Q: What is the target, and where does the binder sit?

A: It is a hemerythrin-like domain-containing protein from Micromonosporaceae, possibly just one domain of it. The site is a helical surface mixing charged side chains with small nonpolar patches, and the binder is a three-helix miniprotein of 94 residues. All structures and binding outcomes here are computed by a model, not measured.

Q: The target sequence is: MNAVTAITADHRVLEALFGRLQKGEGEPAEVLAEIKARLLAHSVAEEEHVYPLLVREEPGEKPAVHHGVAEHREAEEKLAAAEKALGTNGFDRACQDLVDAVSHHVREEEDGILRALAEATPAALLDAAGDAFEQRRATELAGHGYTA

The starting binder is: SEAERREAIADFLIALYFVGFDDEDDLGLLEYIVDRLSARIAEIEAQLAELDDGEGSDAERAELERLLAQLKRRRRIFESVRDELARRIAAARQ

Predicted structure:
Amino acid sequence: MNAVTAITADHRVLEALFGRLQKGEGEPAEVLAEIKARLLAHSVAEEEHVYPLLVREEPGEKPAVHHGVAEHREAEEKLAAAEKALGTNGFDRACQDLVDAVSHHVREEEDGILRALAEATPAALLDAAGDAFEQRRATELAGHGYTA
Amino acid sequence: SEAERREAIADFLIALYFVGFDDEDDLGLLEYIVDRLSARIAEIEAQLAELDDGEGSDAERAELERLLAQLKRRRRIFESVRDELARRIAAARQ
């Protein structure tokens, strides 16, 4: 599976979990814990295997890559705020801030970084990066007790 | 094993991809990746310590130990590419 397809599919998984969080489906702490594990696994796999490939293949995209990493950091800050707000009146707002930050990142990434990656990268390298992304993500998720 | 071969390939590709990194912003990104790996390693080490005190299973311990070893290997690779980039930047300033 190439990296664009793999990343895009994982974005849909994250979006489904955000839907559950916003609708109040399931135990909020458990839904948020799964979001945390999957967001971390997604972010580290991109940083280690996908973003460096784009920098190598298209150095003009370095600013977009650095911005994407900054957005990963912002999302993690919003996640921490949601965790801290659990069980308080501020929880719904903190969750909305998290969803807004990740949704913004997802849109920018799919419209920018992933498009550039698909255009610049030979198919064999794109498939290899997709495999590395999935392997890294699966290893992280298993460490949290989740299946890929 | 197949899993070990896939990990070795992924590690090799990391070394190849980072030849495009050449400035202090890129060095900052490598430092950030090393810091994230270090934080995750510390978290897993704490989890293993809790299993030593508690009722964790042998299977749970083995899974965490495998993850820890993988992350430590990955951190060594990123530390190596970070140090090489730092050397190149320092050399270019002279």
């Amino acid at each position: 599976m190439n990296a664009v397809t793999a990343i895009t599919a994982d974005h849909r998984v994250l979006e489904a979990l955000f839907g559950r969080l916003q609708k109040g489906e399931g135990e909020p702490a458990e839904v948020l814990a799964e979001i945390k594990a999957r967001l971390l696994a997604h972010s580290v796999a991109e940083e280690e295997h996908v973003y460096p490939l784009l920098v190598r293949e298209e150095p003009g995209e370095k600013p977009a890559v650095h911005h994407g990493v900054a957005e990963h950091r912002e999302a993690e800050e919003k996640l921490a705020a949601a965790e801290k707000a659990l069980g308080t009146n501020g929880f719904d707002r903190a969750c909305q801030d998290l969803v807004d930050a990740v949704s913004h990142h997802v849109r920018e990434e799919e419209d920018g970084i992933l498009r550039a990656l698909a255009e610049a990268t030979p198919a064999a390298l794109l498939d290899a990066a997709g495999d590395a992304f999935e392997q890294r993500r699966a290893t992280e998720l298993a460490g949290h007790g989740y299946t890929a | 094993s197949e899993a070990e071969r896939r990990e070795a390939i992924a590690d090799f590709l990391i070394a190849l991809y980072f030849v495009g990194f050449d400035d202090e912003d890129d060095l900052g990104l490598l430092e950030y990746i090393v810091d994230r790996l270090s934080a995750r390693i510390a978290e897993i080490e704490a989890q293993l310590a809790e299993l030593d005190d508690g009722e964790g299973s042998d299977a749970e311990r083995a899974e965490l130990e495998r993850l820890l070893a993988q992350l430590k290997r990955r951190r060594r690779i990123f530390e190596s590419v970070r140090d090489e980039l730092a050397r190149r930047i320092a050399a270019a300033r002279q």

What happens with D26R and L29R, in the binder's second helix?

A: Asp26 forms a salt bridge with the target's Lys62 and a hydrogen bond with its His66, while Leu29 rests on His66 and Val69. The design comes out far behind the start in the prediction, with no reliable placement on the target. A positive charge facing Lys62 and a lost nonpolar contact are both plausible causes.

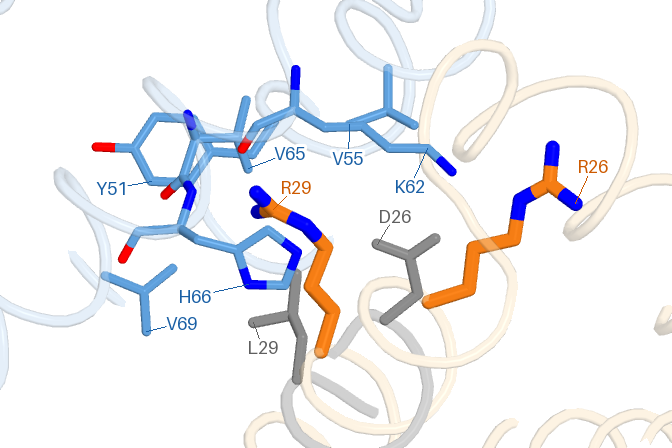
D26R and L29R laid onto the earlier pose near the target's Lys62, His66 and Val69, with old side chains gray, new ones orange and target residues blue. These views use one predicted model apiece and draw its polar contacts as dashes; only those that persist from model to model count as bonds in the text.

Q: What about Q70Y, in the third helix?

A: Gln70 lies against the target's Thr139. The substitution comes out ahead in the prediction, making this design the running best. Tyr70 reaches both Thr139 and Arg136, and the binder's Arg74 now also leans on Arg136. The ring probably offers a broader surface for the arginine to lie against.

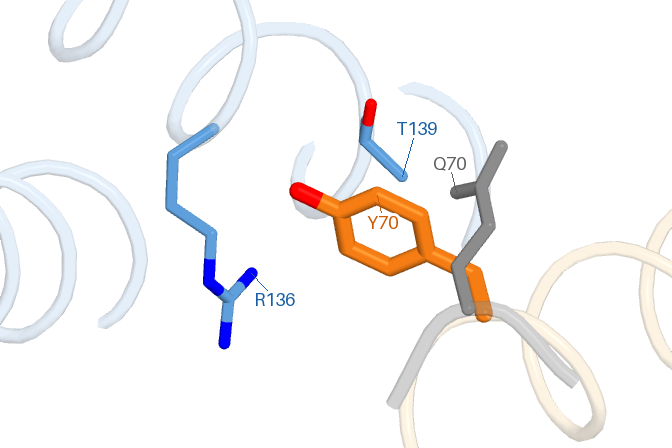
Q70Y beside the target's Arg136 and Thr139.

Q: And L29W, with Tyr70 in place?

A: Leu29 covers the target's His66 and Val69. With tryptophan, the design falls behind the running best in the prediction. The ring keeps those contacts and adds Glu47, Tyr51, Pro52 and Val65, but the binder's Ile33 and Arg36 stop packing against Glu47. Its bulk may disturb the fit of its neighbours.

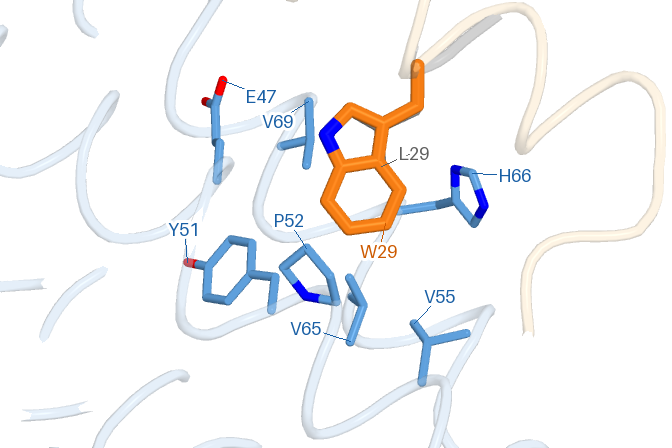
L29W among the target's Glu47, Tyr51, Pro52, His66 and Val69.

Q: What does F78N do in the third helix?

A: Phe78 sits against the target's Glu48. The prediction puts this design far behind. Asn78 finds no lasting contact, and the binder's Arg74 loses its salt bridge to Glu48 and its packing on Arg136. The ring seems to supply bulk that supports this part of the interface.

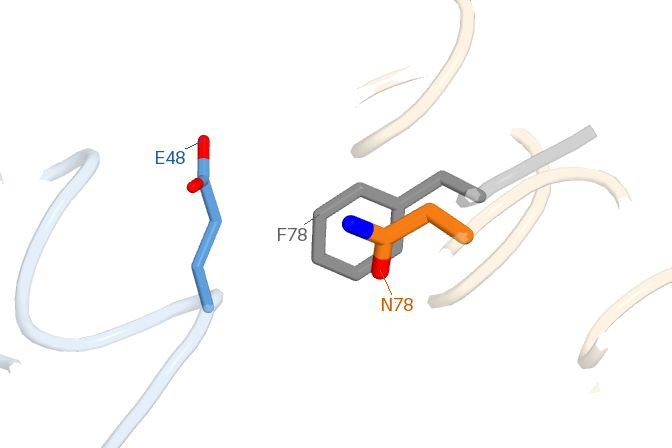
F78N near the target's Glu48.

Q: How do L29K and I33V fare together?

A: In the second helix, Leu29 touches the target's His66 and Val69, and Ile33 touches its Glu47. The pair comes out behind in the prediction. Lys29 retains only Val69, Val33 shifts to Glu48, and the binder's Asp26 no longer packs against Lys62. New hydrogen bonds from the binder's Tyr32 and Arg40 apparently fail to offset the poorer packing, though neither substitution can be singled out.

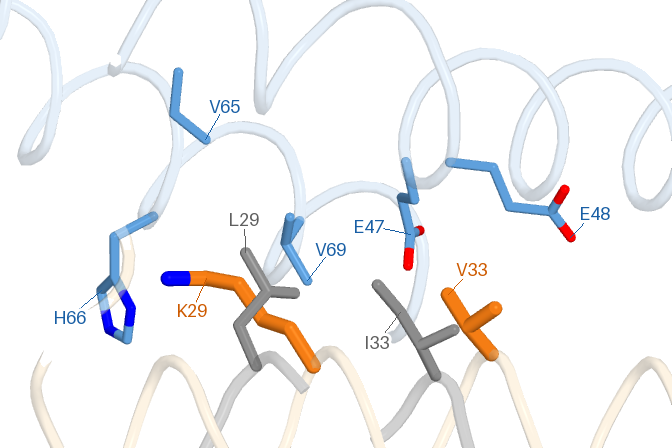
L29K and I33V with the target's Glu47, Glu48, His66 and Val69.

Q: What about I14P and L16I, in the first helix?

A: Ile14 rests on the target's His49, and Leu16 only grazes its Arg56. The design is about level in the prediction, so neither substitution is kept. Pro14 still meets His49, while Ile16 lies against Arg56 and hydrogen-bonds to it through the backbone. Proline usually strains a helix, so gains and costs may cancel.

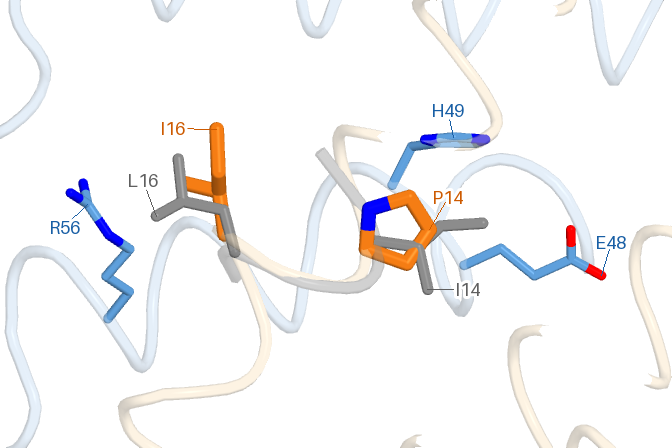
I14P and L16I near the target's His49 and Arg56.

Q: And E7D, earlier in that helix?

A: Glu7 has a backbone hydrogen bond to the target's Gln135. The prediction hardly moves, and Glu7 stays. Asp7 also hydrogen-bonds to Gln135, so the shorter acid appears to serve equally well.

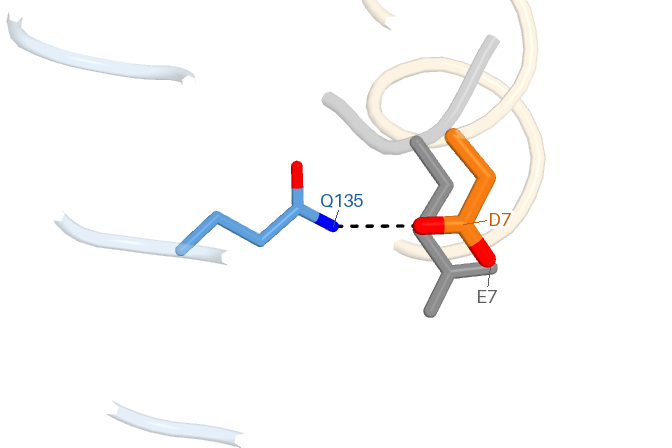
E7D beside the target's Gln135.

Q: What comes of D25T with F78K?

A: Asp25, in the second helix, brushes the target's His66, and Phe78 lies on its Glu48. This design lands far behind in the prediction, and its position on the target is uncertain. Lysine might seem a natural partner for Glu48, but losing the ring is the likelier culprit given F78N. A contribution from Thr25 cannot be excluded.

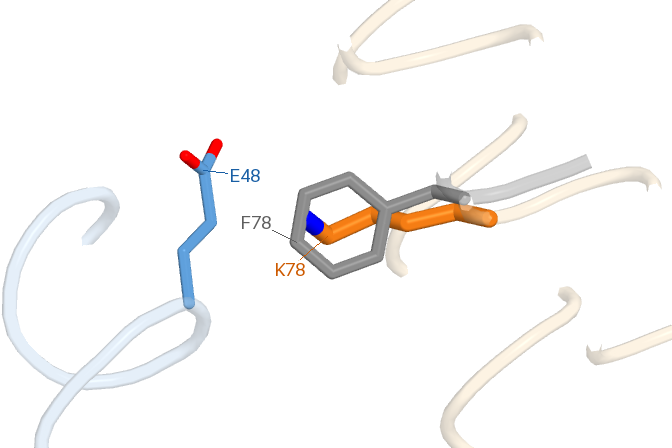
F78K laid onto the earlier pose beside the target's Glu48.

Q: Does E63V, in the third helix, change anything?

A: Glu63 makes only glancing contact with the target's Ala142. The design comes out roughly even in the prediction and is not carried forward. Val63 merely skims Ala142 and Gly143, probably too peripheral a spot for a nonpolar side chain to help.

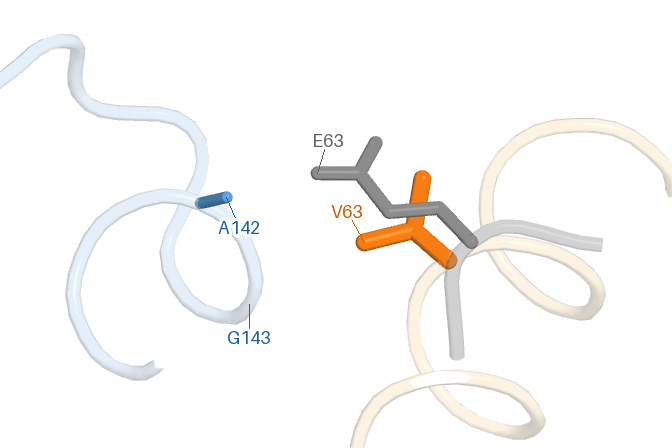
E63V near the target's Ala142 and Gly143.

Q: What about D25S alone?

A: Asp25 is just within reach of the target's His66. The prediction is essentially unchanged, so Asp25 remains. Serine touches His66 just as lightly. The charge here seems dispensable, which adds to the suspicion that Lys78 caused the setback with D25T and F78K.

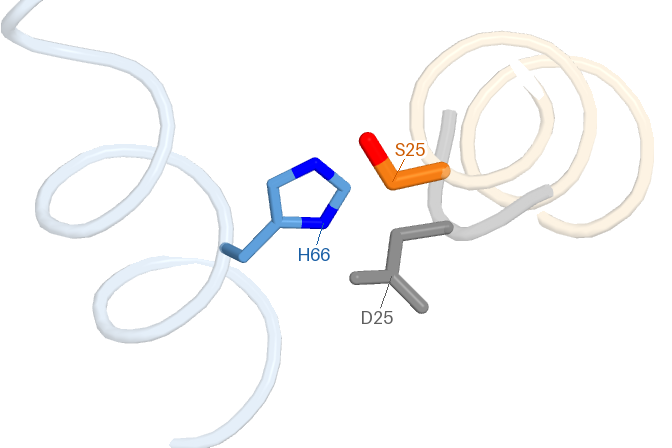
D25S beside the target's His66.

Q: And Y32R, in the second helix?

A: Tyr32 lies across the target's Val69 and Arg73. Arginine comes out ahead in the prediction and joins Tyr70 in the running best. It keeps both contacts and adds salt bridges to the target's Glu47 and Glu76, while the binder's Arg36 gains a hydrogen bond to Ser43. Pairing with the acids likely outweighs having the positive Arg73 close by.

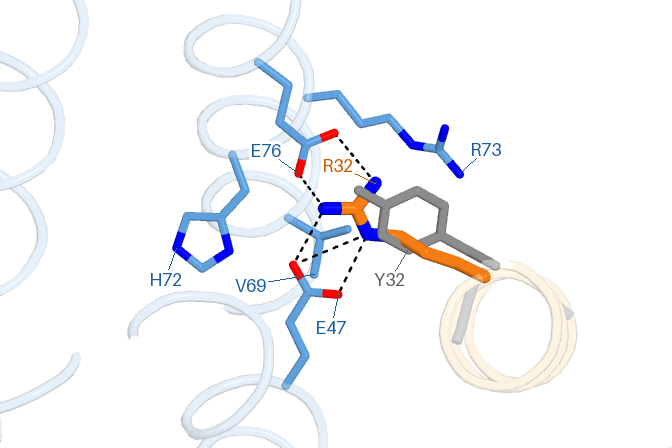
Y32R among the target's Glu47, Val69, Arg73 and Glu76.

Q: On that background, what do L29H and F78N do?

A: Leu29 now touches the target's Glu47 and Val69, and Phe78 its Glu48. In the prediction, the design comes out behind. His29 leaves Val69 for Tyr51 and Pro52 and hydrogen-bonds to the backbone of Glu47. Asn78 this time hydrogen-bonds to Glu48, while the binder's Arg40 loses its salt bridge to Glu140. The new polar contacts seem not to replace the nonpolar packing. Why the drop is smaller than with F78N alone is unclear, since the background differs too.

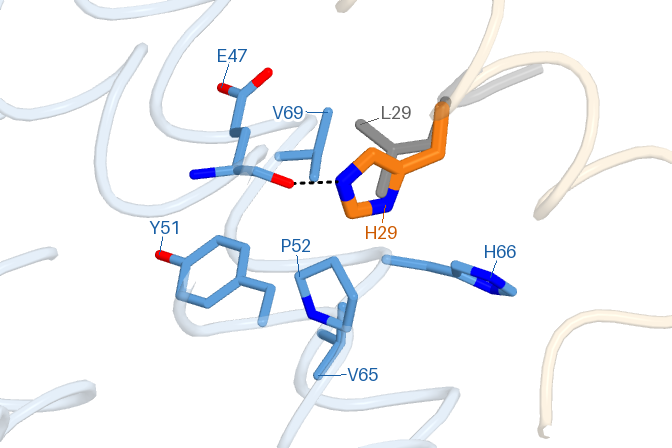
L29H near the target's Glu47, Tyr51, Pro52 and Val69.

Q: What about Y17T and G20A, in the first helix?

A: Tyr17 rests on the target's His49 and Pro52, while Gly20 hardly reaches its Val55, Arg56 and Lys62. The prediction places the design ahead, and both substitutions enter the running best. Thr17 fits against Pro52 and Leu53, and Ala20 against Val55 and Arg56. The binder's Leu13 also gains Ala129, and its Leu16 gains Leu125. A smaller residue at 17 may let the helix settle closer, and alanine favors a helix more than glycine does, but their shares cannot be separated.

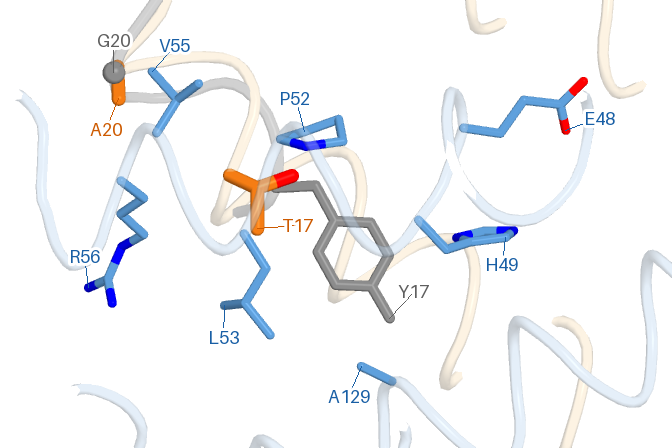
Y17T and G20A with the target's Pro52, Leu53, Val55 and Arg56.

Q: How do L13K and F18H fare in the same helix?

A: Leu13 covers the target's Ala128 and Ala129, and Phe18 meets its Pro52. They come out behind the running best in the prediction. His18 still touches Pro52, but Lys13 has no stable partner, and the binder's Leu16 loses Arg56 and Leu125. The alanine patch probably suits leucine better than a charged group, although His18 may also contribute.

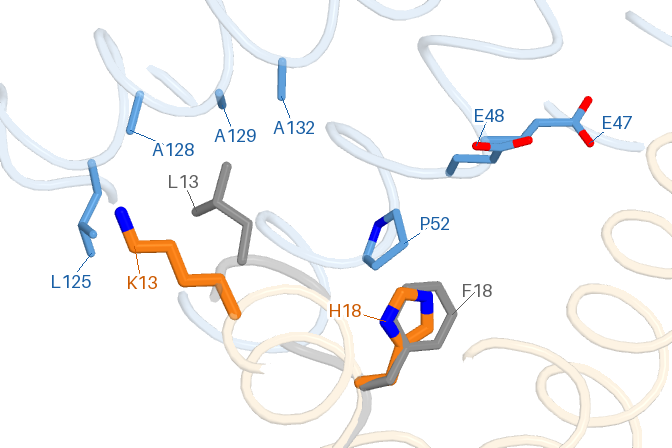
L13K and F18H near the target's Pro52, Ala128 and Ala129.

Q: And A20S?

A: Ala20 sits against the target's Val55 and Arg56. The two designs are about tied in the prediction, and alanine stays. Ser20 keeps only Arg56, suggesting that this residue's contact with Val55 matters little.

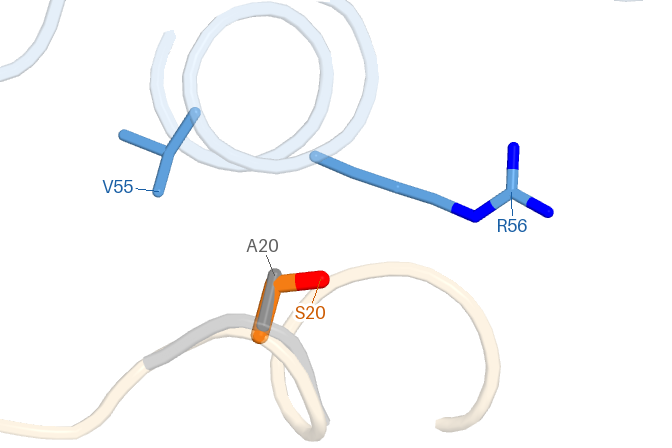
A20S beside the target's Val55 and Arg56.

Q: What happens with L13P and R40K?

A: Leu13 lies on the target's Ala128 and Ala129. Arg40, in the second helix, forms a salt bridge with the target's Glu140, hydrogen-bonds to the backbone of Gly143 and rests on His144. This design ends up behind in the prediction. Pro13 makes no lasting contact, and the binder's Leu16 again loses Arg56 and Leu125. Lys40 touches Glu140 and bonds to its backbone, without the salt bridge. Either substitution could be responsible, though the echo of L13K suggests that Leu13 helps seat the first helix.

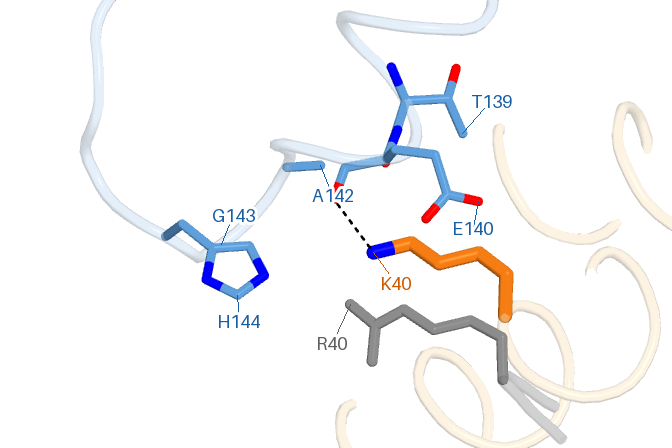
R40K near the target's Glu140, Gly143 and His144.

Q: Which design is best overall?

A: The one carrying Q70Y, Y32R, Y17T and G20A. It comes out far ahead of the start in the prediction, with a confidently modelled interface.

Its sequence is: SEAERREAIADFLIALTFVAFDDEDDLGLLERIVDRLSARIAEIEAQLAELDDGEGSDAERAELERLLAYLKRRRRIFESVRDELARRIAAARQ

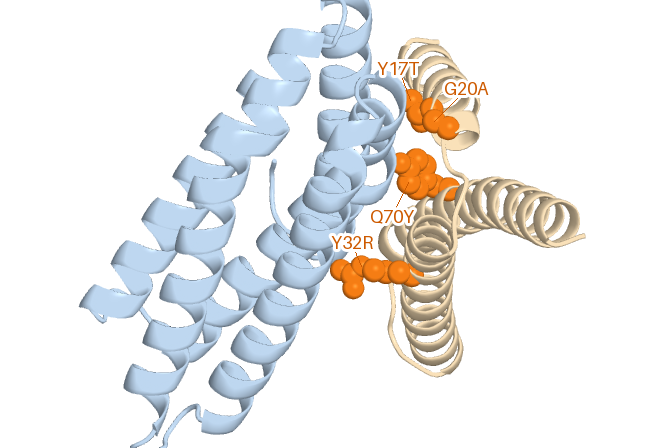
The final complex, with the target pale blue, the binder pale orange and the side chains that differ from the start as orange spheres.

Q: So what does this target want from a binder?

A: Along the binder's first helix, the predictions favor nonpolar and compact side chains: Leu13 on the target's Ala128 and Ala129, and Thr17 with Ala20 along the stretch from Pro52 to Arg56. Serine also serves at 20.

In the second helix they favor complementary charges, with Arg32 and Arg36 facing the target's Glu47 and Glu76. Asp26 pairs with the target's Lys62 and Arg40 with its Glu140, though neither is changed on its own. Position 29 does best as leucine, against the target's Val69.

In the third helix they favor rings, with Tyr70 on the target's Arg136 and Thr139, and Phe78 on its Glu48 alongside the salt bridge from the binder's Arg74. Binder positions 7, 25 and 63 tolerate the single substitutions tried.

The predictions argue most clearly against giving up Phe78 or putting tryptophan at 29. From paired substitutions, they also discourage polar or charged residues at 29, a positive charge at 26, and lysine or proline at 13.